The binder covers a helical surface of the Fe/S biogenesis protein NfuA from Planctomycetota, where charged side chains lie alongside aromatic and aliphatic ones. It is an antibody Fv, and residues are numbered sequentially along each chain. All structures and binding outcomes here come from computation, not measurement.

Target: MPTPAIDPALAHLEPHVRRVIDEFRPYILADGGDIEFLGIDARRMVRVRLKGACVGCPASFNTLQMGLERLMLAQVPSVRGVENSP

Starting design: VH: QVQLQQSGAELVKPGASVKISCKASGYTFDIFGMNWVKQRPGKGLEWIGQIDLFFGFINYNGKFKGKATLTADKSSSTAYMQFSSLTSEDSAVYFCARDEFGSINAMAYWGQGTTLTVSS VL: DIQMTQTTSSLSASLGDRVSISCRASQDIRYRLNWYQQKPDGTVKLLIHYADELQSGVPSRFSGSGFGTDYSLTITNLEQEDIATYFCQQTYHFPFTFGAGTKLEIK

Step 1. What do heavy p.Gly102Ile and p.Ser103Tyr together do to affinity?

Prediction: They reduce it. In CDR-H3, the Gly102 backbone hydrogen-bonds to target Gln75, while heavy Ser103 grazes the surface. The variant cannot be placed reliably, and neither mutation can be singled out.

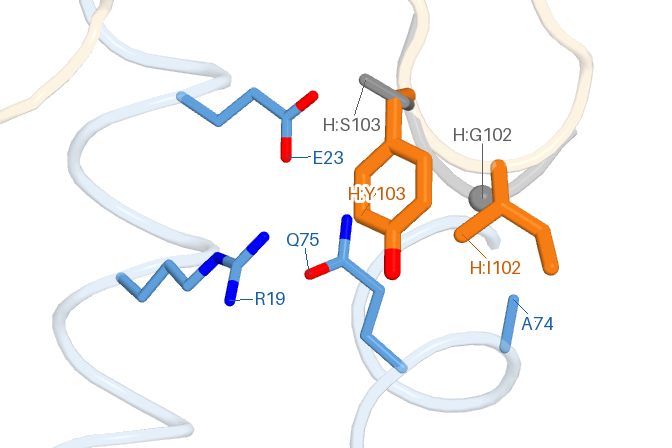
Heavy p.Gly102Ile and p.Ser103Tyr, with old side chains gray, new ones orange, and target Arg19, Glu23, Ala74 and Gln75 blue. These views use one predicted model apiece and draw its polar contacts as dashes; some don't hold up in repeat predictions, and the text doesn't count them.

Step 2. Do light p.Tyr50His and p.Thr91Ile damage the interface?

Prediction: Yes, binding likely suffers. Light Tyr50 in CDR-L2 rests against target Arg19, and light Thr91 in CDR-L3 just reaches target Pro26. No dependable arrangement emerges for the variant, and either change could be responsible.

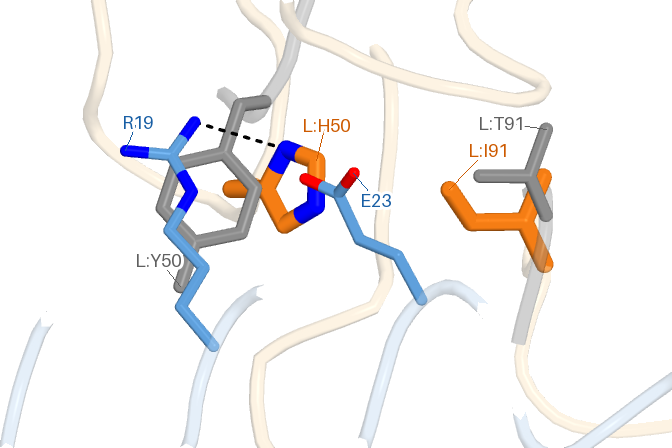
Light p.Tyr50His and p.Thr91Ile with target Arg19 and Glu23.

Step 3. Do heavy p.Ile31Asp and light p.Arg32Gln cost anything in binding?

Prediction: No, they bring a large gain. Heavy position 31 in CDR-H1 loses its backbone hydrogen bond to target Arg70 and keeps no stable contact. In CDR-L1, Gln32 still lies against target Asp22, without arginine's salt bridge to it or hydrogen bond to the target Arg19 backbone.

Elsewhere, the heavy Phe54 backbone bonds to target Arg70, heavy Phe55 reaches target Leu71, and heavy Gly102 switches its bond from target Gln75 to Arg19. Heavy Phe57 leaves target Leu64, and light Arg30 loses its salt bridge to target Asp22. This resettling may explain the gain, though neither mutation can take sole credit. Both carry forward in the best design so far.

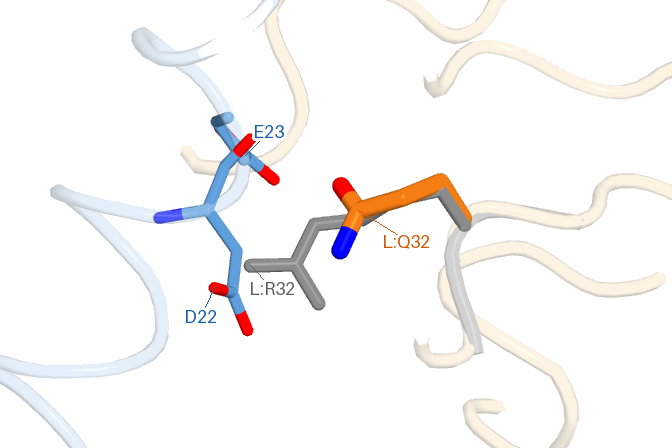
Light p.Arg32Gln near target Asp22 and Glu23, with the old binder overlaid on the new pose.

Step 4. Does light p.His93Trp make a better or a worse binder?

Prediction: A far worse one. Light His93 in CDR-L3 sits against target Leu29. The larger indole may not fit there, although the variant's placement is too uncertain to tell.

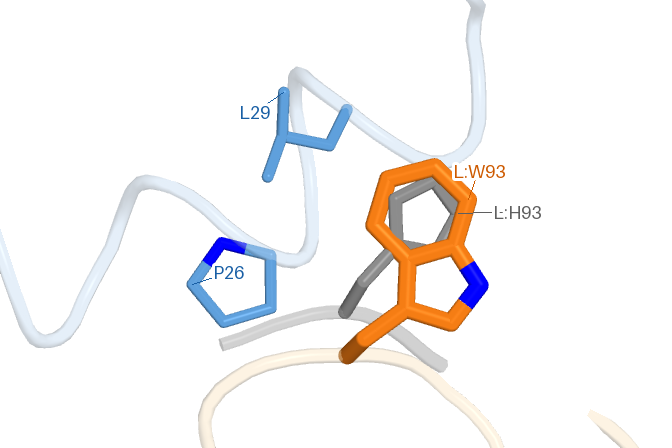
Light p.His93Trp with target Pro26 and Leu29.

Step 5. Does light p.Phe96Val impair binding?

Prediction: Yes, severely. This CDR-L3 ring covers target Pro26, whereas valine, presumably too short, makes no lasting contact. Heavy Phe54, Gly102 and Ile104 also lose their backbone hydrogen bonds, and new bonds from light Gln32 apparently do not compensate.

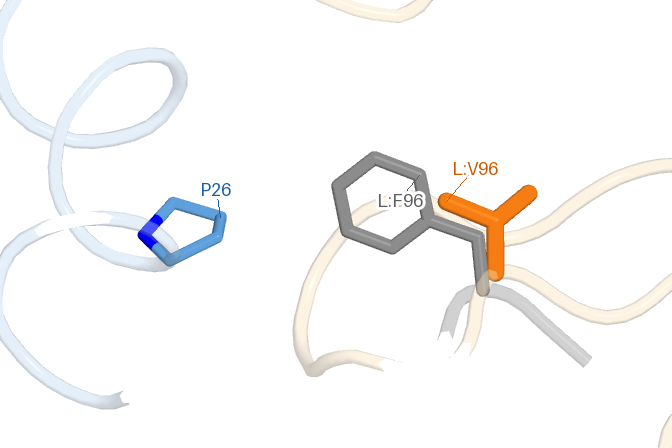
Light p.Phe96Val with target Pro26.

Step 6. Would one expect heavy p.Ser103Tyr to bind less well than the best design so far?

Prediction: No, comparable binding is expected. Serine brushes target Arg19 and Glu23, while tyrosine lies against that arginine, and heavy Asn105 gains packing with target Tyr27. The added contact brings no evident advantage, so serine stays.

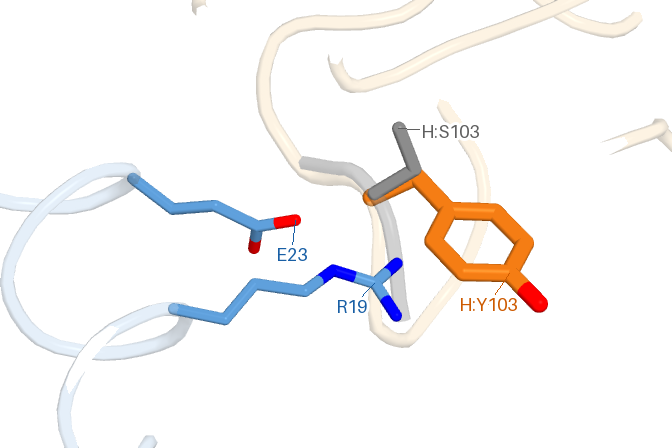
Heavy p.Ser103Tyr with target Arg19 and Glu23.

Step 7. What does light p.Thr91Met do to affinity?

Prediction: It reduces it sharply. Both side chains only skim target Pro26. Light Tyr50 and Tyr92 lose packing with target Asp22 and Arg25 respectively, while the heavy chain gains contacts, including a salt bridge from its Asp31 to target Arg70. The longer side chain may disturb neighbouring loops, but the contacts give no clear explanation.

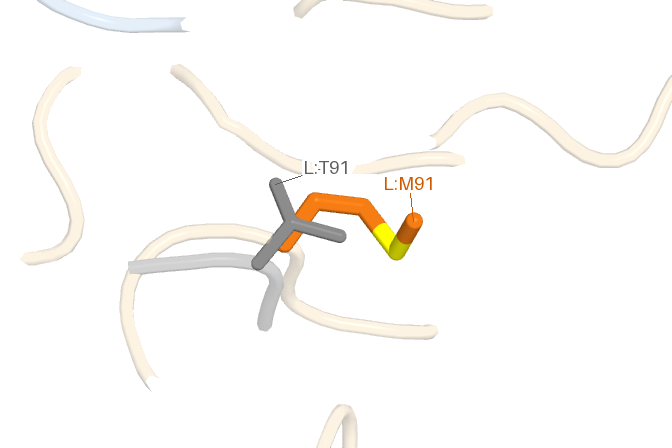
Light p.Thr91Met, with no target residue near enough to draw.

Step 8. Do heavy p.Asn105Arg and light p.Tyr50Leu damage the interface?

Prediction: Yes, binding likely suffers greatly. Heavy Asn105 in CDR-H3 hydrogen-bonds to target Tyr27 and the target Glu23 backbone. Light Tyr50 contacts target Arg19 and hydrogen-bonds to target Asp22. Leucine lacks that hydroxyl and arginine is much longer than asparagine, so either could explain why no convincing complex emerges.

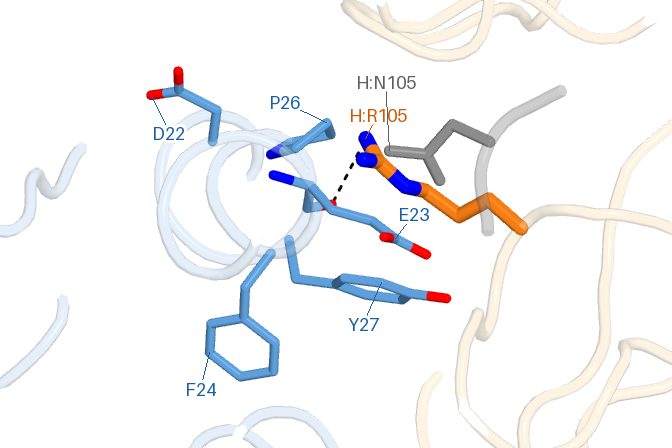
Heavy p.Asn105Arg with target Asp22, Glu23, Phe24, Pro26 and Tyr27.

Step 9. Does heavy p.Phe55Ser cost anything in binding?

Prediction: Yes, a great deal. Heavy Phe55 in CDR-H2 nestles among target Phe24, Gly67 and Leu71. The variant has no trustworthy placement, plausibly because small, polar serine cannot cover this hydrophobic patch.

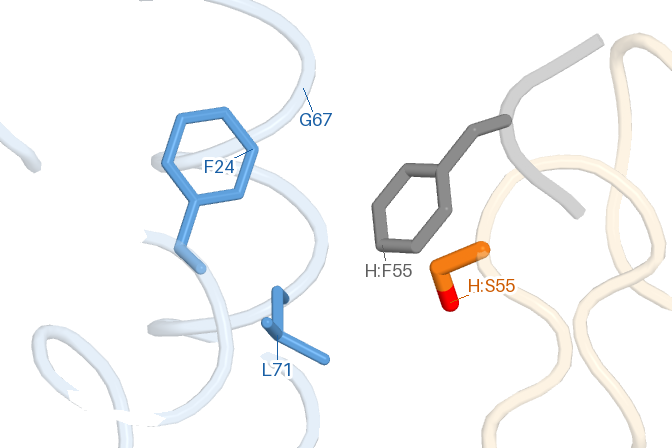
Heavy p.Phe55Ser with target Phe24, Gly67 and Leu71.

Step 10. Is the binder better or worse with heavy p.Gly102Thr?

Prediction: Much worse. Glycine's backbone bond to target Arg19 gives way to packing against target Gln75. Heavy Phe101 leaves target Ala74, and heavy Ile104 loses its bond to target Glu23 and its contact with target Leu71. Threonine branches next to the backbone, which may distort the loop.

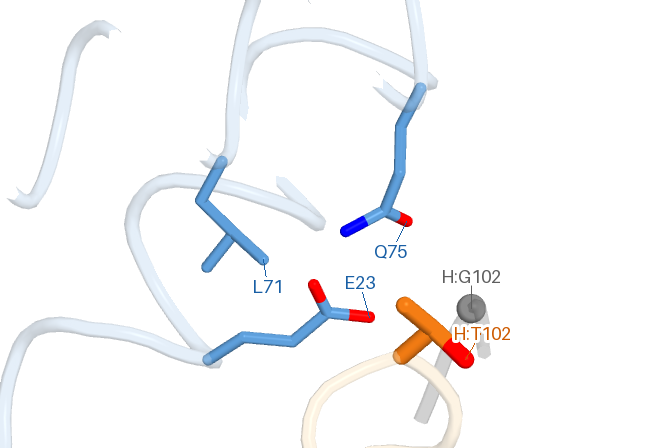
Heavy p.Gly102Thr with target Glu23, Leu71 and Gln75.

Step 11. Does heavy p.Gln50Tyr impair binding?

Prediction: Yes, badly. Both residues at this CDR-H2 position press against target Tyr27, but only glutamine hydrogen-bonds to it. Heavy Phe55 also shifts from target Phe24 and Leu71 toward target Arg70, which loses its bond to heavy Phe54. The bulky ring seems to trade a specific polar contact for less suitable packing.

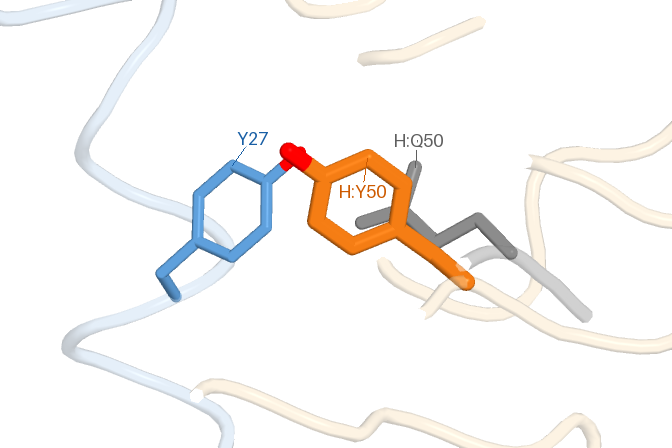
Heavy p.Gln50Tyr with target Tyr27.

Step 12. Would one expect weaker binding with heavy p.Ser103Tyr and p.Ile104Arg than with the best design so far?

Prediction: Yes, far weaker. Heavy Ser103 hardly meets the target, but its CDR-H3 neighbour Ile104 leans on target Glu23 and Leu71, with a backbone bond to the former. The variant's position is unresolved. Since the tyrosine alone is tolerated, arginine is the likely cause, perhaps by putting charge against a nonpolar surface.

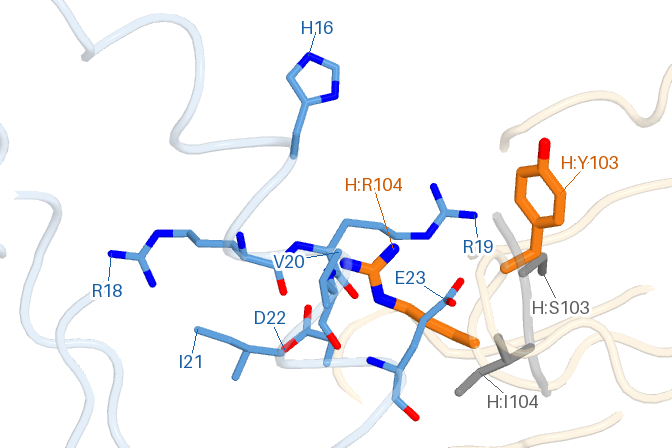
Heavy p.Ser103Tyr and p.Ile104Arg overlaid on the earlier pose, near target residues including Arg19, Asp22 and Glu23.

Step 13. What do light p.Thr91Ile and p.His93Trp do to affinity?

Prediction: They lower it greatly. The original threonine grazes target Pro26 and the histidine rests on target Leu29, but their replacements cannot be located with confidence. Tryptophan alone gives a large predicted loss, so isoleucine's share is unknown.

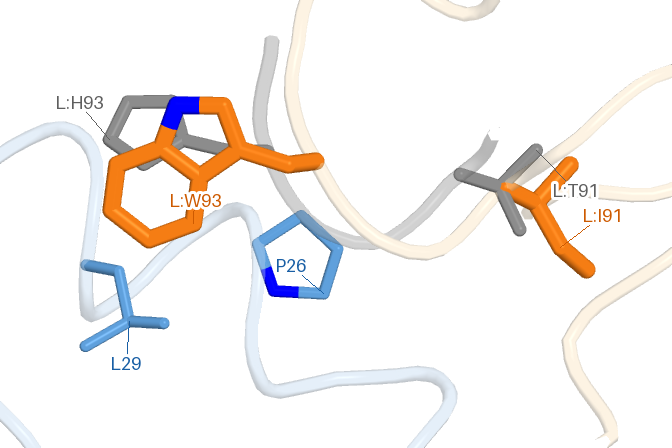
Light p.Thr91Ile and p.His93Trp with target Pro26 and Leu29.

Step 14. Does heavy p.Phe55Val damage the interface?

Prediction: No, binding likely holds. Valine gives up target Phe24 and only brushes target Gly67 and Leu71, but heavy Phe54 and Phe57 reach target Ala74 and Leu64 respectively. Given the serine result, nonpolar character appears more important than a ring. The mutation is not kept.

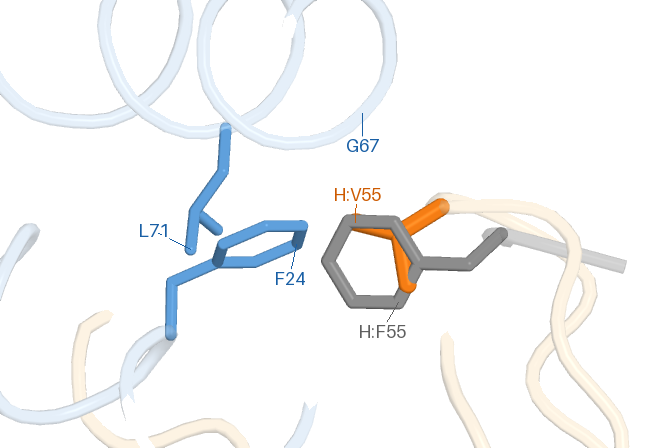
Heavy p.Phe55Val with target Phe24, Gly67 and Leu71.

Step 15. Does heavy p.Gly102Leu cost anything in binding?

Prediction: No, binding stays about level. Like threonine, leucine exchanges the bond to target Arg19 for contact with target Gln75. Here, however, neighbouring contacts survive, and heavy Phe101 gains a backbone bond to target Gln75. Branching farther from the backbone may suit this loop better. Glycine is retained.

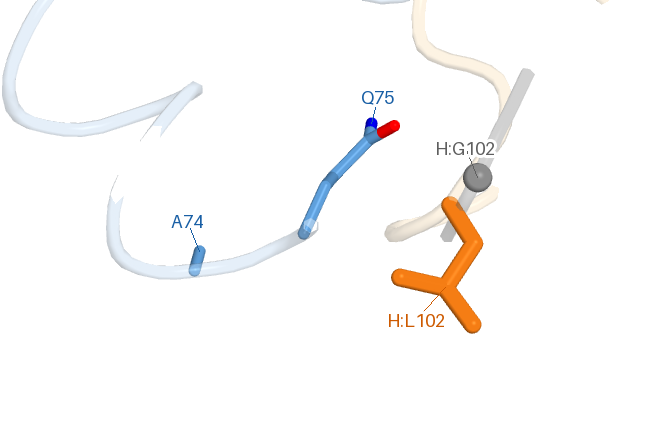
Heavy p.Gly102Leu with target Ala74 and Gln75.

Step 16. Does heavy p.Phe55Leu make a better or a worse binder?

Prediction: A better one. Leucine keeps contact with target Phe24 and Gly67 while releasing target Leu71. The contacts alone do not explain the gain, but leucine may fit more comfortably than phenylalanine while reaching farther than valine. This mutation is kept.

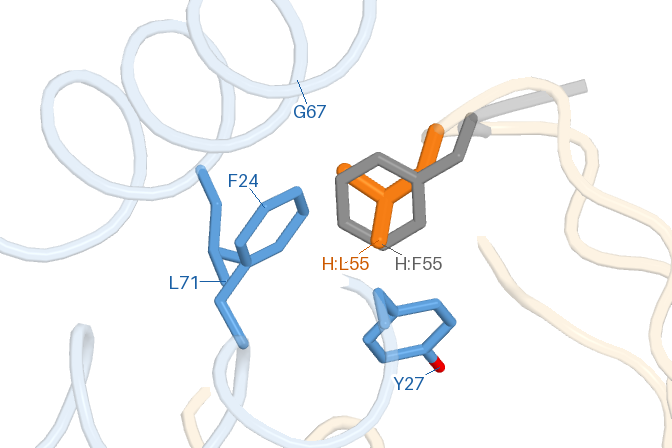
Heavy p.Phe55Leu with target Phe24, Tyr27, Gly67 and Leu71.

The best design overall combines heavy p.Ile31Asp, heavy p.Phe55Leu and light p.Arg32Gln, and is predicted to bind far better than the starting design.

Final design: VH: QVQLQQSGAELVKPGASVKISCKASGYTFDDFGMNWVKQRPGKGLEWIGQIDLFLGFINYNGKFKGKATLTADKSSSTAYMQFSSLTSEDSAVYFCARDEFGSINAMAYWGQGTTLTVSS VL: DIQMTQTTSSLSASLGDRVSISCRASQDIRYQLNWYQQKPDGTVKLLIHYADELQSGVPSRFSGSGFGTDYSLTITNLEQEDIATYFCQQTYHFPFTFGAGTKLEIK

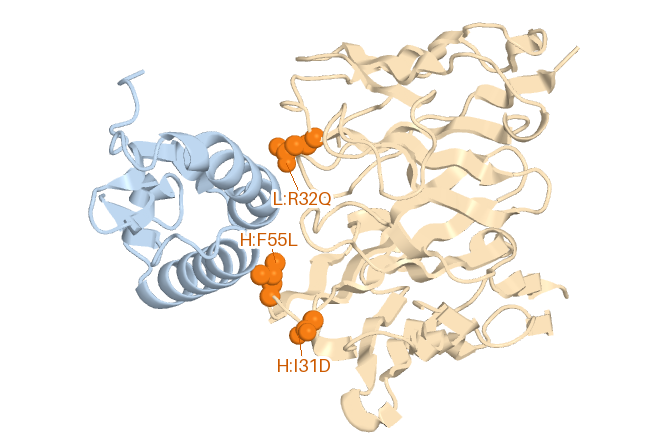
The final complex, with the target pale blue, the binder pale orange, and side chains that differ from the start as orange spheres.

The predictions favor nonpolar cover for the target's helices: leucine at heavy 55 against target Phe24 and Gly67, flanked by heavy Phe54 and Phe57, isoleucine at heavy 104 against target Leu71, and light Phe94 and Phe96 over target Pro26. They also favor keeping heavy Gln50 and Asn105 as hydrogen-bond partners for target Tyr27, light Tyr50 beside target Asp22, and light Glu53 paired with target Arg19. Heavy Asp31 and light Gln32 are favored as a pair.

They disfavor serine at heavy 55, arginine at heavy 104, branching next to the backbone at heavy 102, a shortened side chain at light 96, and added bulk at heavy 50, light 91 or light 93.